# Side-chain recognition between a minibinder and an enterococcal peptidase C39-like protein

The starting design was a 71-residue minibinder that laid two helices against a peptidase C39-like domain-containing protein from Enterococcus. All structures and binding effects described here came from computation, not measurement.

Target sequence: MTYPLNTWIELPEERFKAYRTWRTPSGFLCGTYASSVLLAYYQDYVDEKMLPVNLRQKGSKDNQNLIAAMQPILQPIDLPTIPAQISFGLNRFLKQQKVQRRARFTTTGAWHRTTKRILAGKPVMIGVLRLLGSTYGNHWVVAYGFYEDSEGKRLYKVHDNWGNYNKIIPASWANGTISFP

Starting design: SKDDLKEELKDNKKAAKQLEKMMKKIAKKIKKAKKDGDKKKAKKPFEQFMYLYSVYQDVMEEIKELEKLLQ

This is the structural model for those sequences.
Amino acid sequence: MTYPLNTWIELPEERFKAYRTWRTPSGFLCGTYASSVLLAYYQDYVDEKMLPVNLRQKGSKDNQNLIAAMQPILQPIDLPTIPAQISFGLNRFLKQQKVQRRARFTTTGAWHRTTKRILAGKPVMIGVLRLLGSTYGNHWVVAYGFYEDSEGKRLYKVHDNWGNYNKIIPASWANGTISFP
Amino acid sequence: SKDDLKEELKDNKKAAKQLEKMMKKIAKKIKKAKKDGDKKKAKKPFEQFMYLYSVYQDVMEEIKELEKLLQ
Repeated sequence: MTYPLNTWIELPEERFKAYRTWRTPSGFLCGTYASSVLLAYYQDYVDEKMLPVNLRQKGSKDNQNLIAAMQPILQPIDLPTIPAQISFGLNRFLKQQKVQRRARFTTTGAWHRTTKRILAGKPVMIGVLRLLGSTYGNHWVVAYGFYEDSEGKRLYKVHDNWGNYNKIIPASWANGTISFP
Repeated sequence: SKDDLKEELKDNKKAAKQLEKMMKKIAKKIKKAKKDGDKKKAKKPFEQFMYLYSVYQDVMEEIKELEKLLQ
């Protein structure tokens, strides 16, 4: 839980640049797109068995089959999506694929979970809220870097599912998270 | 660790409360559609309710398992 202050701690930015064209067509589908980036990152850099090749080839920029498969699993209704919906949807998919990984979610406490995961080499989906100041409104992004200054100011570096792969946002915008250990 | 399990239990209990509130709102829509005699108006809210209920069952099963592990 300790990390240097005044220093960006992040996964390789170039890995997220590869997903920059993974742009959600709407704010509603951002959970599906962020989840797809998370799954693709795992397939590319952590466990290639995370996704079957018919949904995505390792390293591919083609997300069409993956997005089409994830949308009905993760966002089958047109209501706001809470972290548990995405987490359990991912776990049903992974169990069906016989992948021995399991998503975890937080309802709050985004900083603690996100820093823990990034220090372990793993990105995190974070939910940002309009009520917390988010200029995205209510949105899901993929955090892969964090920064804390000596006065306690906290930032994330994120792939935002809008074409920006290295956007910096205040950590105070974040609420819930989804990630894999 | 025991602390990690306690944190997961807390998050799952919060998720259960959120799902209960969401399902209650949708149940009101279903009840109103039935009162108005409009079964087609109830179809979408019913599908939404059943989906959220399935997630709620997953959450409640996770709570049960976590409480067992924390005994």

The binder's first helix met a target strand and its surroundings. Its Asp4 and Glu8 formed salt bridges with target Lys116 and Arg104, respectively. Binder Asp11, Asn12, Lys14 and Ala15 lay along target Phe105 to Thr107, while binder Gln18 and Leu19 rested on target Ile82.

On the second helix, Lys44, Gln48, Tyr51 and Leu52 engaged the target loop from Pro76 to Leu79. Binder Tyr51 and Val55 touched target Gln85, and binder Ser54 hydrogen-bonded to target Arg92. Binder Asp58, Val59 and Glu62 gathered around target Phe88, the two acids pairing with target Arg92 and Arg102. Each step mutated the best binder so far, called the parent.

1. Here p.Asp58Glu kept predicted binding about steady. The acid, now one methylene longer, still lay against target Phe88 but switched its salt bridge from target Arg92 to Arg102. Binder Tyr51 and Ser54 gained contact with that phenylalanine as binder Val59 and Glu62 lost it. The exchanges apparently balanced, and the parent was kept.

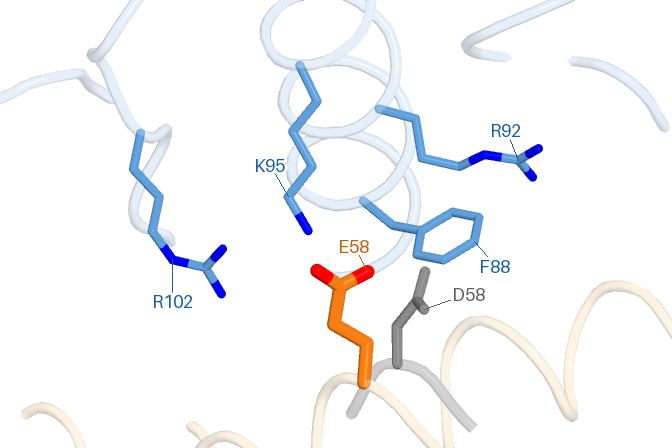
The p.Asp58Glu site, with the old side chain in gray, the new one in orange, and target Phe88, Arg92, Lys95 and Arg102 in blue. In every panel, a dashed line is a polar contact in that particular model; only those that persist from model to model count as bonds in the text.

2. In the variant carrying p.Asp11Val and p.Tyr51Gly, modelled recognition of the target was essentially intact. Valine gave up the aspartate's hydrogen bonds to target Thr107 but touched target Phe105 as well as Thr106. Glycine lost the tyrosine's packing against target Pro76, Ile77 and Gln85, only grazing the isoleucine. New nonpolar contact may have offset the losses, or the lost contacts may have counted for little. Neither mutation was retained.

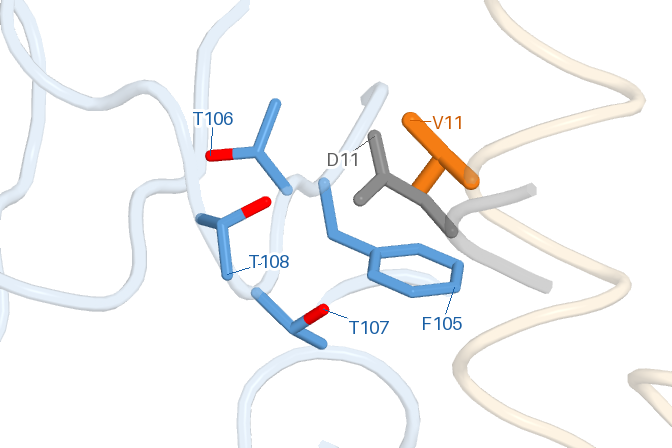
The p.Asp11Val site beside target Phe105, Thr106, Thr107 and Thr108.

3. The variant with p.Lys14Glu and p.Met22Ala was compared with the parent, and its predicted binding was judged worse. Glutamate still rested on target Thr107, whereas alanine lost the methionine's faint contacts with target Pro80, Ile82 and Gln85. The charge reversal, the loss of nonpolar bulk or both could have been responsible. The parent stood.

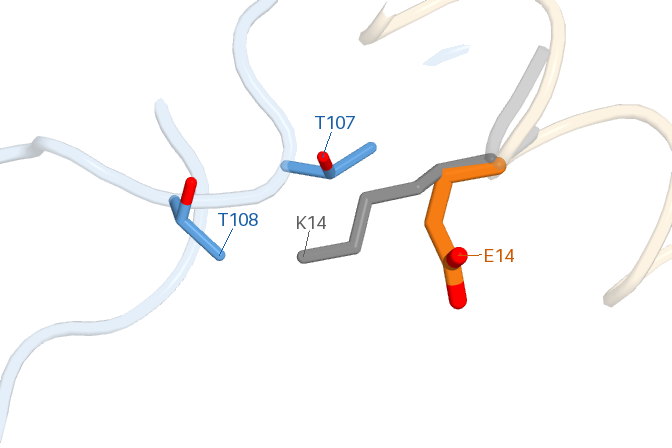
The p.Lys14Glu site with target Thr107 and Thr108.

4. In the model, p.Val55Ile rendered the binder stickier toward the target. Isoleucine packed against target Gln85 as valine had, and elsewhere binder Asp11 rearranged its hydrogen bonding to target Thr107. No new partner explained the gain, but one extra carbon on a similarly branched side chain may have filled the space more snugly. This variant became the parent.

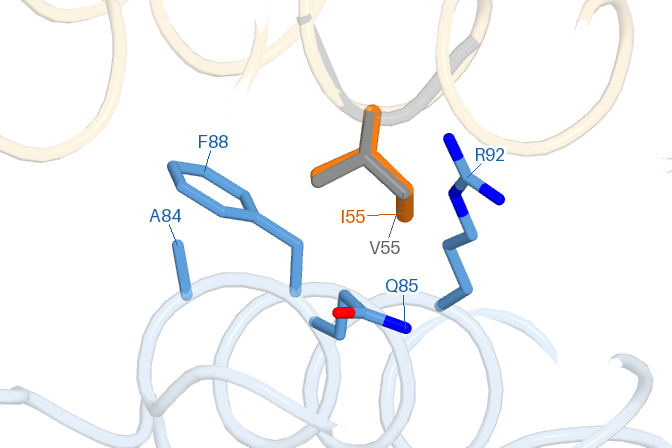
The p.Val55Ile site among target Ala84, Gln85, Phe88 and Arg92.

5. With p.Lys2Arg, computed affinity remained near that of the parent. Neither side chain made lasting contact with the target, and the positive charge was conserved, so the interface had little reason to respond. The mutation was not carried forward.

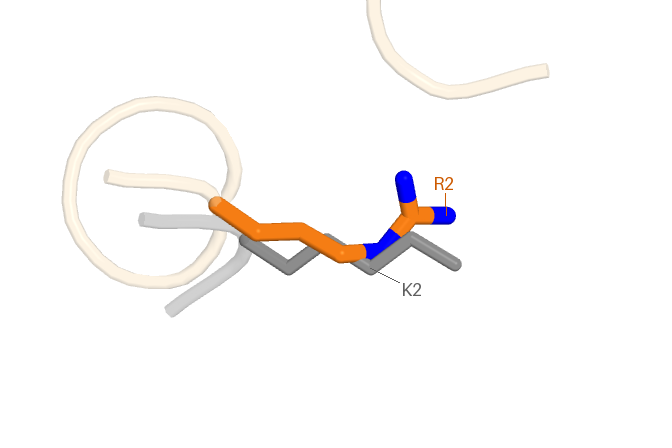
The p.Lys2Arg site, with no target residue near enough to be drawn.

6. Relative to the parent, p.Ile55Phe was predicted to strongly disfavor complex formation. The ring reached beyond target Gln85 to Phe88, Gly89 and Arg92, but binder Tyr51 lost both its packing and a hydrogen bond with target Gln85. Taken with step 4, this suggested a size limit: isoleucine fitted better than valine, while a rigid aromatic ring crowded its neighbors despite touching more of the target. Binder Ile55 stayed.

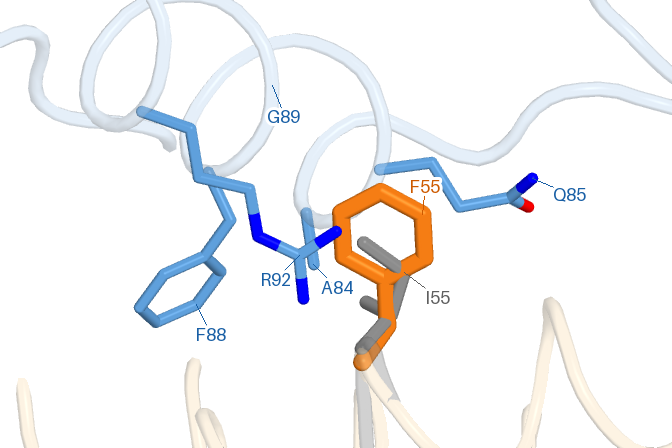
The p.Ile55Phe site with target Ala84, Gln85, Phe88, Gly89 and Arg92.

7. Here p.Lys14Arg and p.Glu47Lys together raised predicted binding. Arginine preserved the packing against target Thr107 and added a hydrogen bond to target Thr108, as suits a guanidinium group with several donors. Binder position 47 had no persistent target contact before or after. The new bond was a plausible cause, although the charge reversal could have acted at a distance, and neither mutation was tested alone. Both entered the parent.

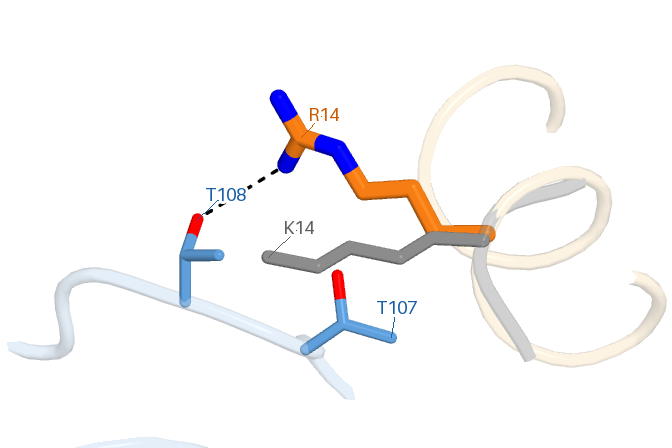
The p.Lys14Arg site with target Thr107 and Thr108.

8. In the variant combining p.Asp11Leu and p.Leu52Ser, computed recognition was far poorer. Binder Leu11 spread over target Phe105, Thr106 and Thr107 without the aspartate's hydrogen bonds. Binder Ser52 lost the leucine's hold on target Ile77 and merely brushed target Leu79, while binder Gln48 lost its hydrogen bond to target Asp78. Because a nonpolar residue at binder position 11 had been tolerated in step 2, suspicion fell more on the small, polar serine, though leucine need not behave like valine. Both mutations were dropped.

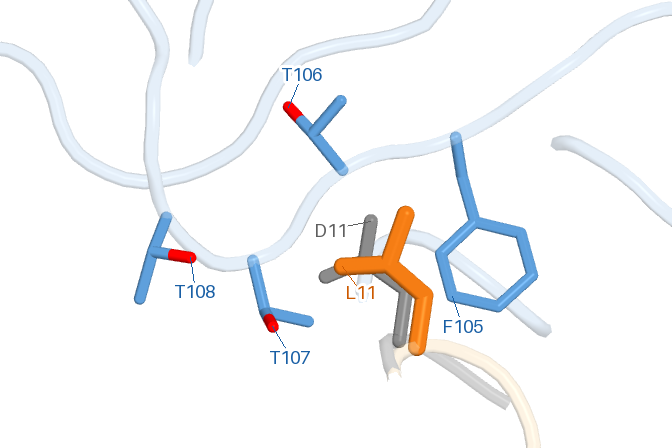
The p.Asp11Leu site beside target Phe105, Thr106, Thr107 and Thr108.

9. The variant with p.Glu62Arg and p.Lys64Ala was set against the parent, and its modelled binding was judged roughly equivalent. Arginine still leaned on target Phe88, but it placed a like charge beside target Arg102, where there had been a salt bridge. Binder Glu8 picked up a bridge to that same target arginine, perhaps in compensation. Binder position 64 had no steady partner in either form. The parent was unchanged.

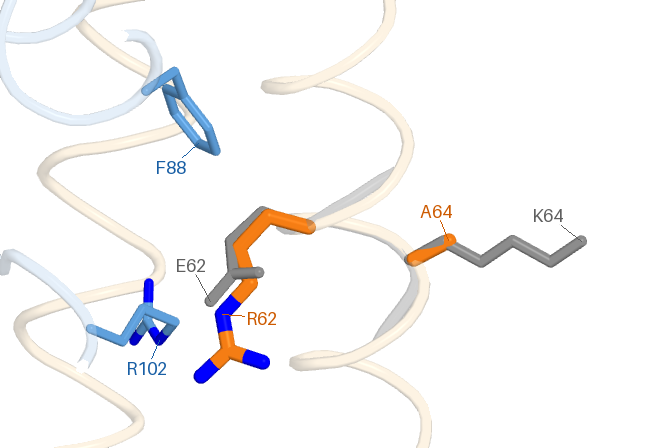
The p.Glu62Arg and p.Lys64Ala sites, shown with target Phe88 and Arg102.

10. The mutation p.Asp4Glu left the binder, by prediction, about as sticky toward the target as before. Both acids formed a salt bridge with target Lys116, whose flexible side chain could presumably accommodate either length. The parent kept its aspartate.

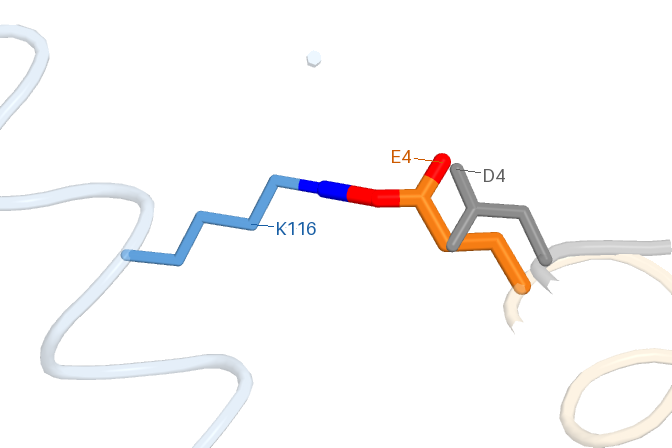
The p.Asp4Glu site with target Lys116.

11. With p.Glu7Arg and p.Ser54Pro, expected affinity diminished sharply. Binder Glu7 had scarcely reached target Arg113, whereas the new arginine touched and hydrogen-bonded to target His112. Proline, however, lost the serine's hydrogen bonds to target Arg92, and binder Gln48 and Tyr51 lost theirs to target Asp78 and Gln85. Proline lacks the amide hydrogen that a helix interior needs, so distortion of the second helix was a likely cause, though it was not isolated. The pair was discarded.

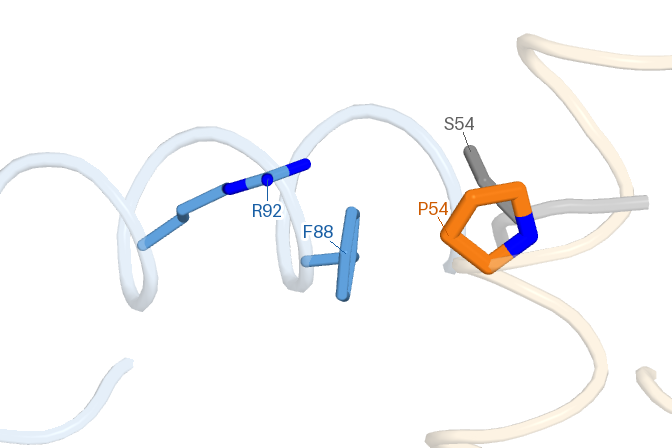
The p.Ser54Pro site with target Phe88 and Arg92.

12. Relative to the parent, p.Glu20Arg seemed to leave modelled complex formation unaffected. Neither residue settled against the target, which probably explained why even a reversal of charge was tolerated. The mutation was not adopted.

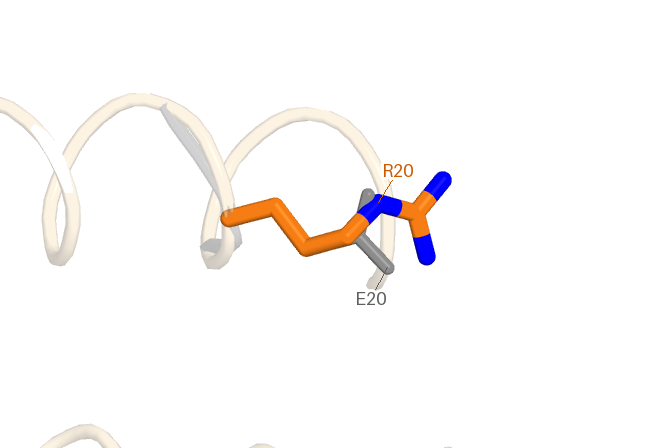
The p.Glu20Arg site, with no target residue within drawing distance.

13. Here p.Glu8Asn and p.Tyr51Asp greatly lowered predicted binding. Asparagine touched target Arg104 but could not form the glutamate's salt bridge. Aspartate surrendered the tyrosine's contacts with target Pro76 and Gln85 and hardly met target Ile77, which binder Leu52 also released. Loss of the ring alone was an incomplete explanation, since glycine had been tolerated there in step 2. A charge facing nonpolar loop residues, the missing salt bridge or both may have made the difference. The parent was kept.

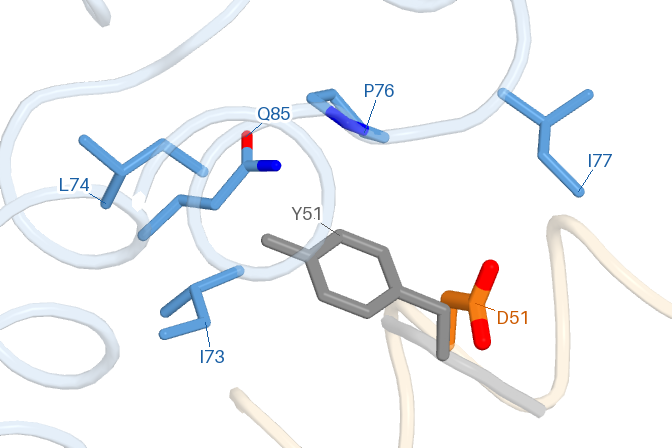
The p.Tyr51Asp site among target Ile73, Leu74, Pro76, Ile77 and Gln85.

14. In the p.Phe49Tyr variant, predicted recognition was intact but no better. Neither ring engaged the target consistently, so the added hydroxyl had no evident partner there. The parent retained phenylalanine.

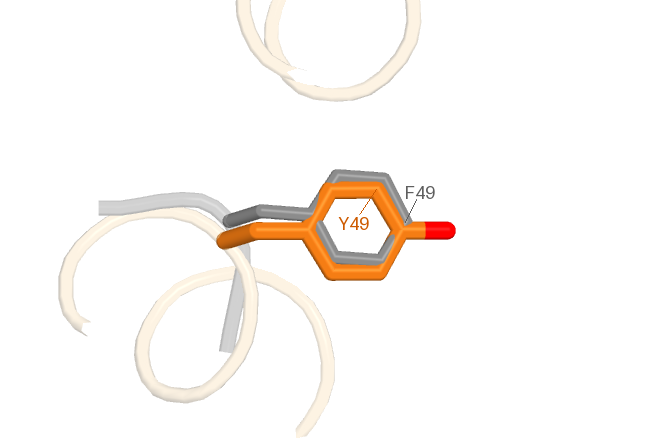
The p.Phe49Tyr site, with no target residue close enough to appear.

15. The variant with p.Ala15Val and p.Val59Leu was weighed against the parent, and its computed binding was judged far worse. Binder Val15 stayed on target Phe105, and binder Leu59 now reached that ring as well as target Phe88. Meanwhile binder Arg14 lost target Thr107 and Thr108, and binder Gln18 lost target Ile82. Two enlarged side chains converging on one ring may have wedged the first helix out of place. Neither mutation was kept.

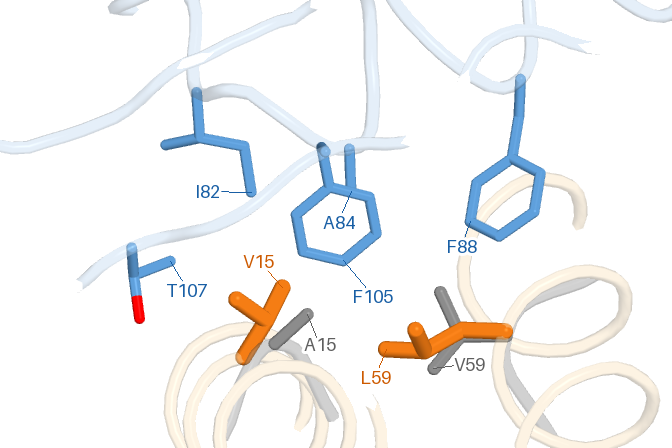
The p.Ala15Val and p.Val59Leu sites with target Ile82, Ala84, Phe88, Phe105 and Thr107.

16. In the model, p.Asp4Arg and p.Gln18Leu rendered the binder less sticky toward the target. Arginine replaced the salt bridge to target Lys116 with a close approach of like charges, and leucine made only glancing contact with target Ile82, where glutamine had packed. Binder Glu8 also lost its bridge to target Arg104, and binder Met22 its contact with target Ile82. Repulsion and looser packing could each have contributed. The parent stood.

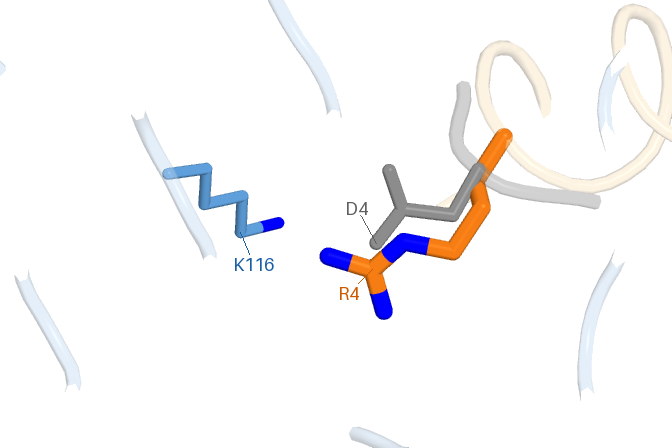
The p.Asp4Arg site with target Lys116.

The best design was therefore the parent formed at step 7, carrying p.Lys14Arg, p.Glu47Lys and p.Val55Ile. It was predicted to bind far better than the starting design, and its interface was modelled with confidence.

Final design: SKDDLKEELKDNKRAAKQLEKMMKKIAKKIKKAKKDGDKKKAKKPFKQFMYLYSIYQDVMEEIKELEKLLQ

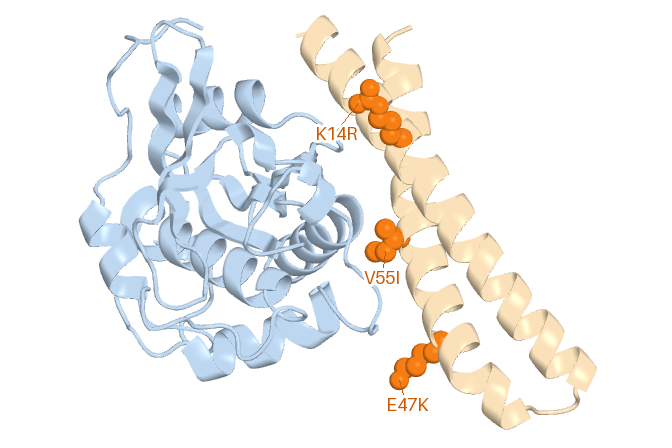
The whole final complex, with the target in pale blue, the binder in pale orange, and the side chains from p.Lys14Arg, p.Glu47Lys and p.Val55Ile as orange spheres.

On the binder's second helix, the predictions favored a medium-sized aliphatic side chain at position 55, opposite target Gln85, where isoleucine surpassed valine and phenylalanine fared far worse. Most other preferences were inferred from paired mutations. The favored design kept nonpolar Leu52 and uncharged Tyr51 against target Ile77, Gln48 bonded to target Asp78, and Ser54 bonded to target Arg92.

On the first helix, the predictions favored acids at binder positions 4 and 8, facing target Lys116 and Arg104, and the hydrogen-bond donor Arg14 beside target Thr108, accompanied by binder Lys47. Not every salt bridge appeared essential, as binder position 62 showed, and lone mutations away from the interface changed little. The changes to avoid, by these predictions, were an aromatic ring at binder position 55, joint enlargement of positions 15 and 59 and, with less certain attribution, proline at 54, a small polar residue at 52, an acid at 14 or 51, and a positive charge at 4.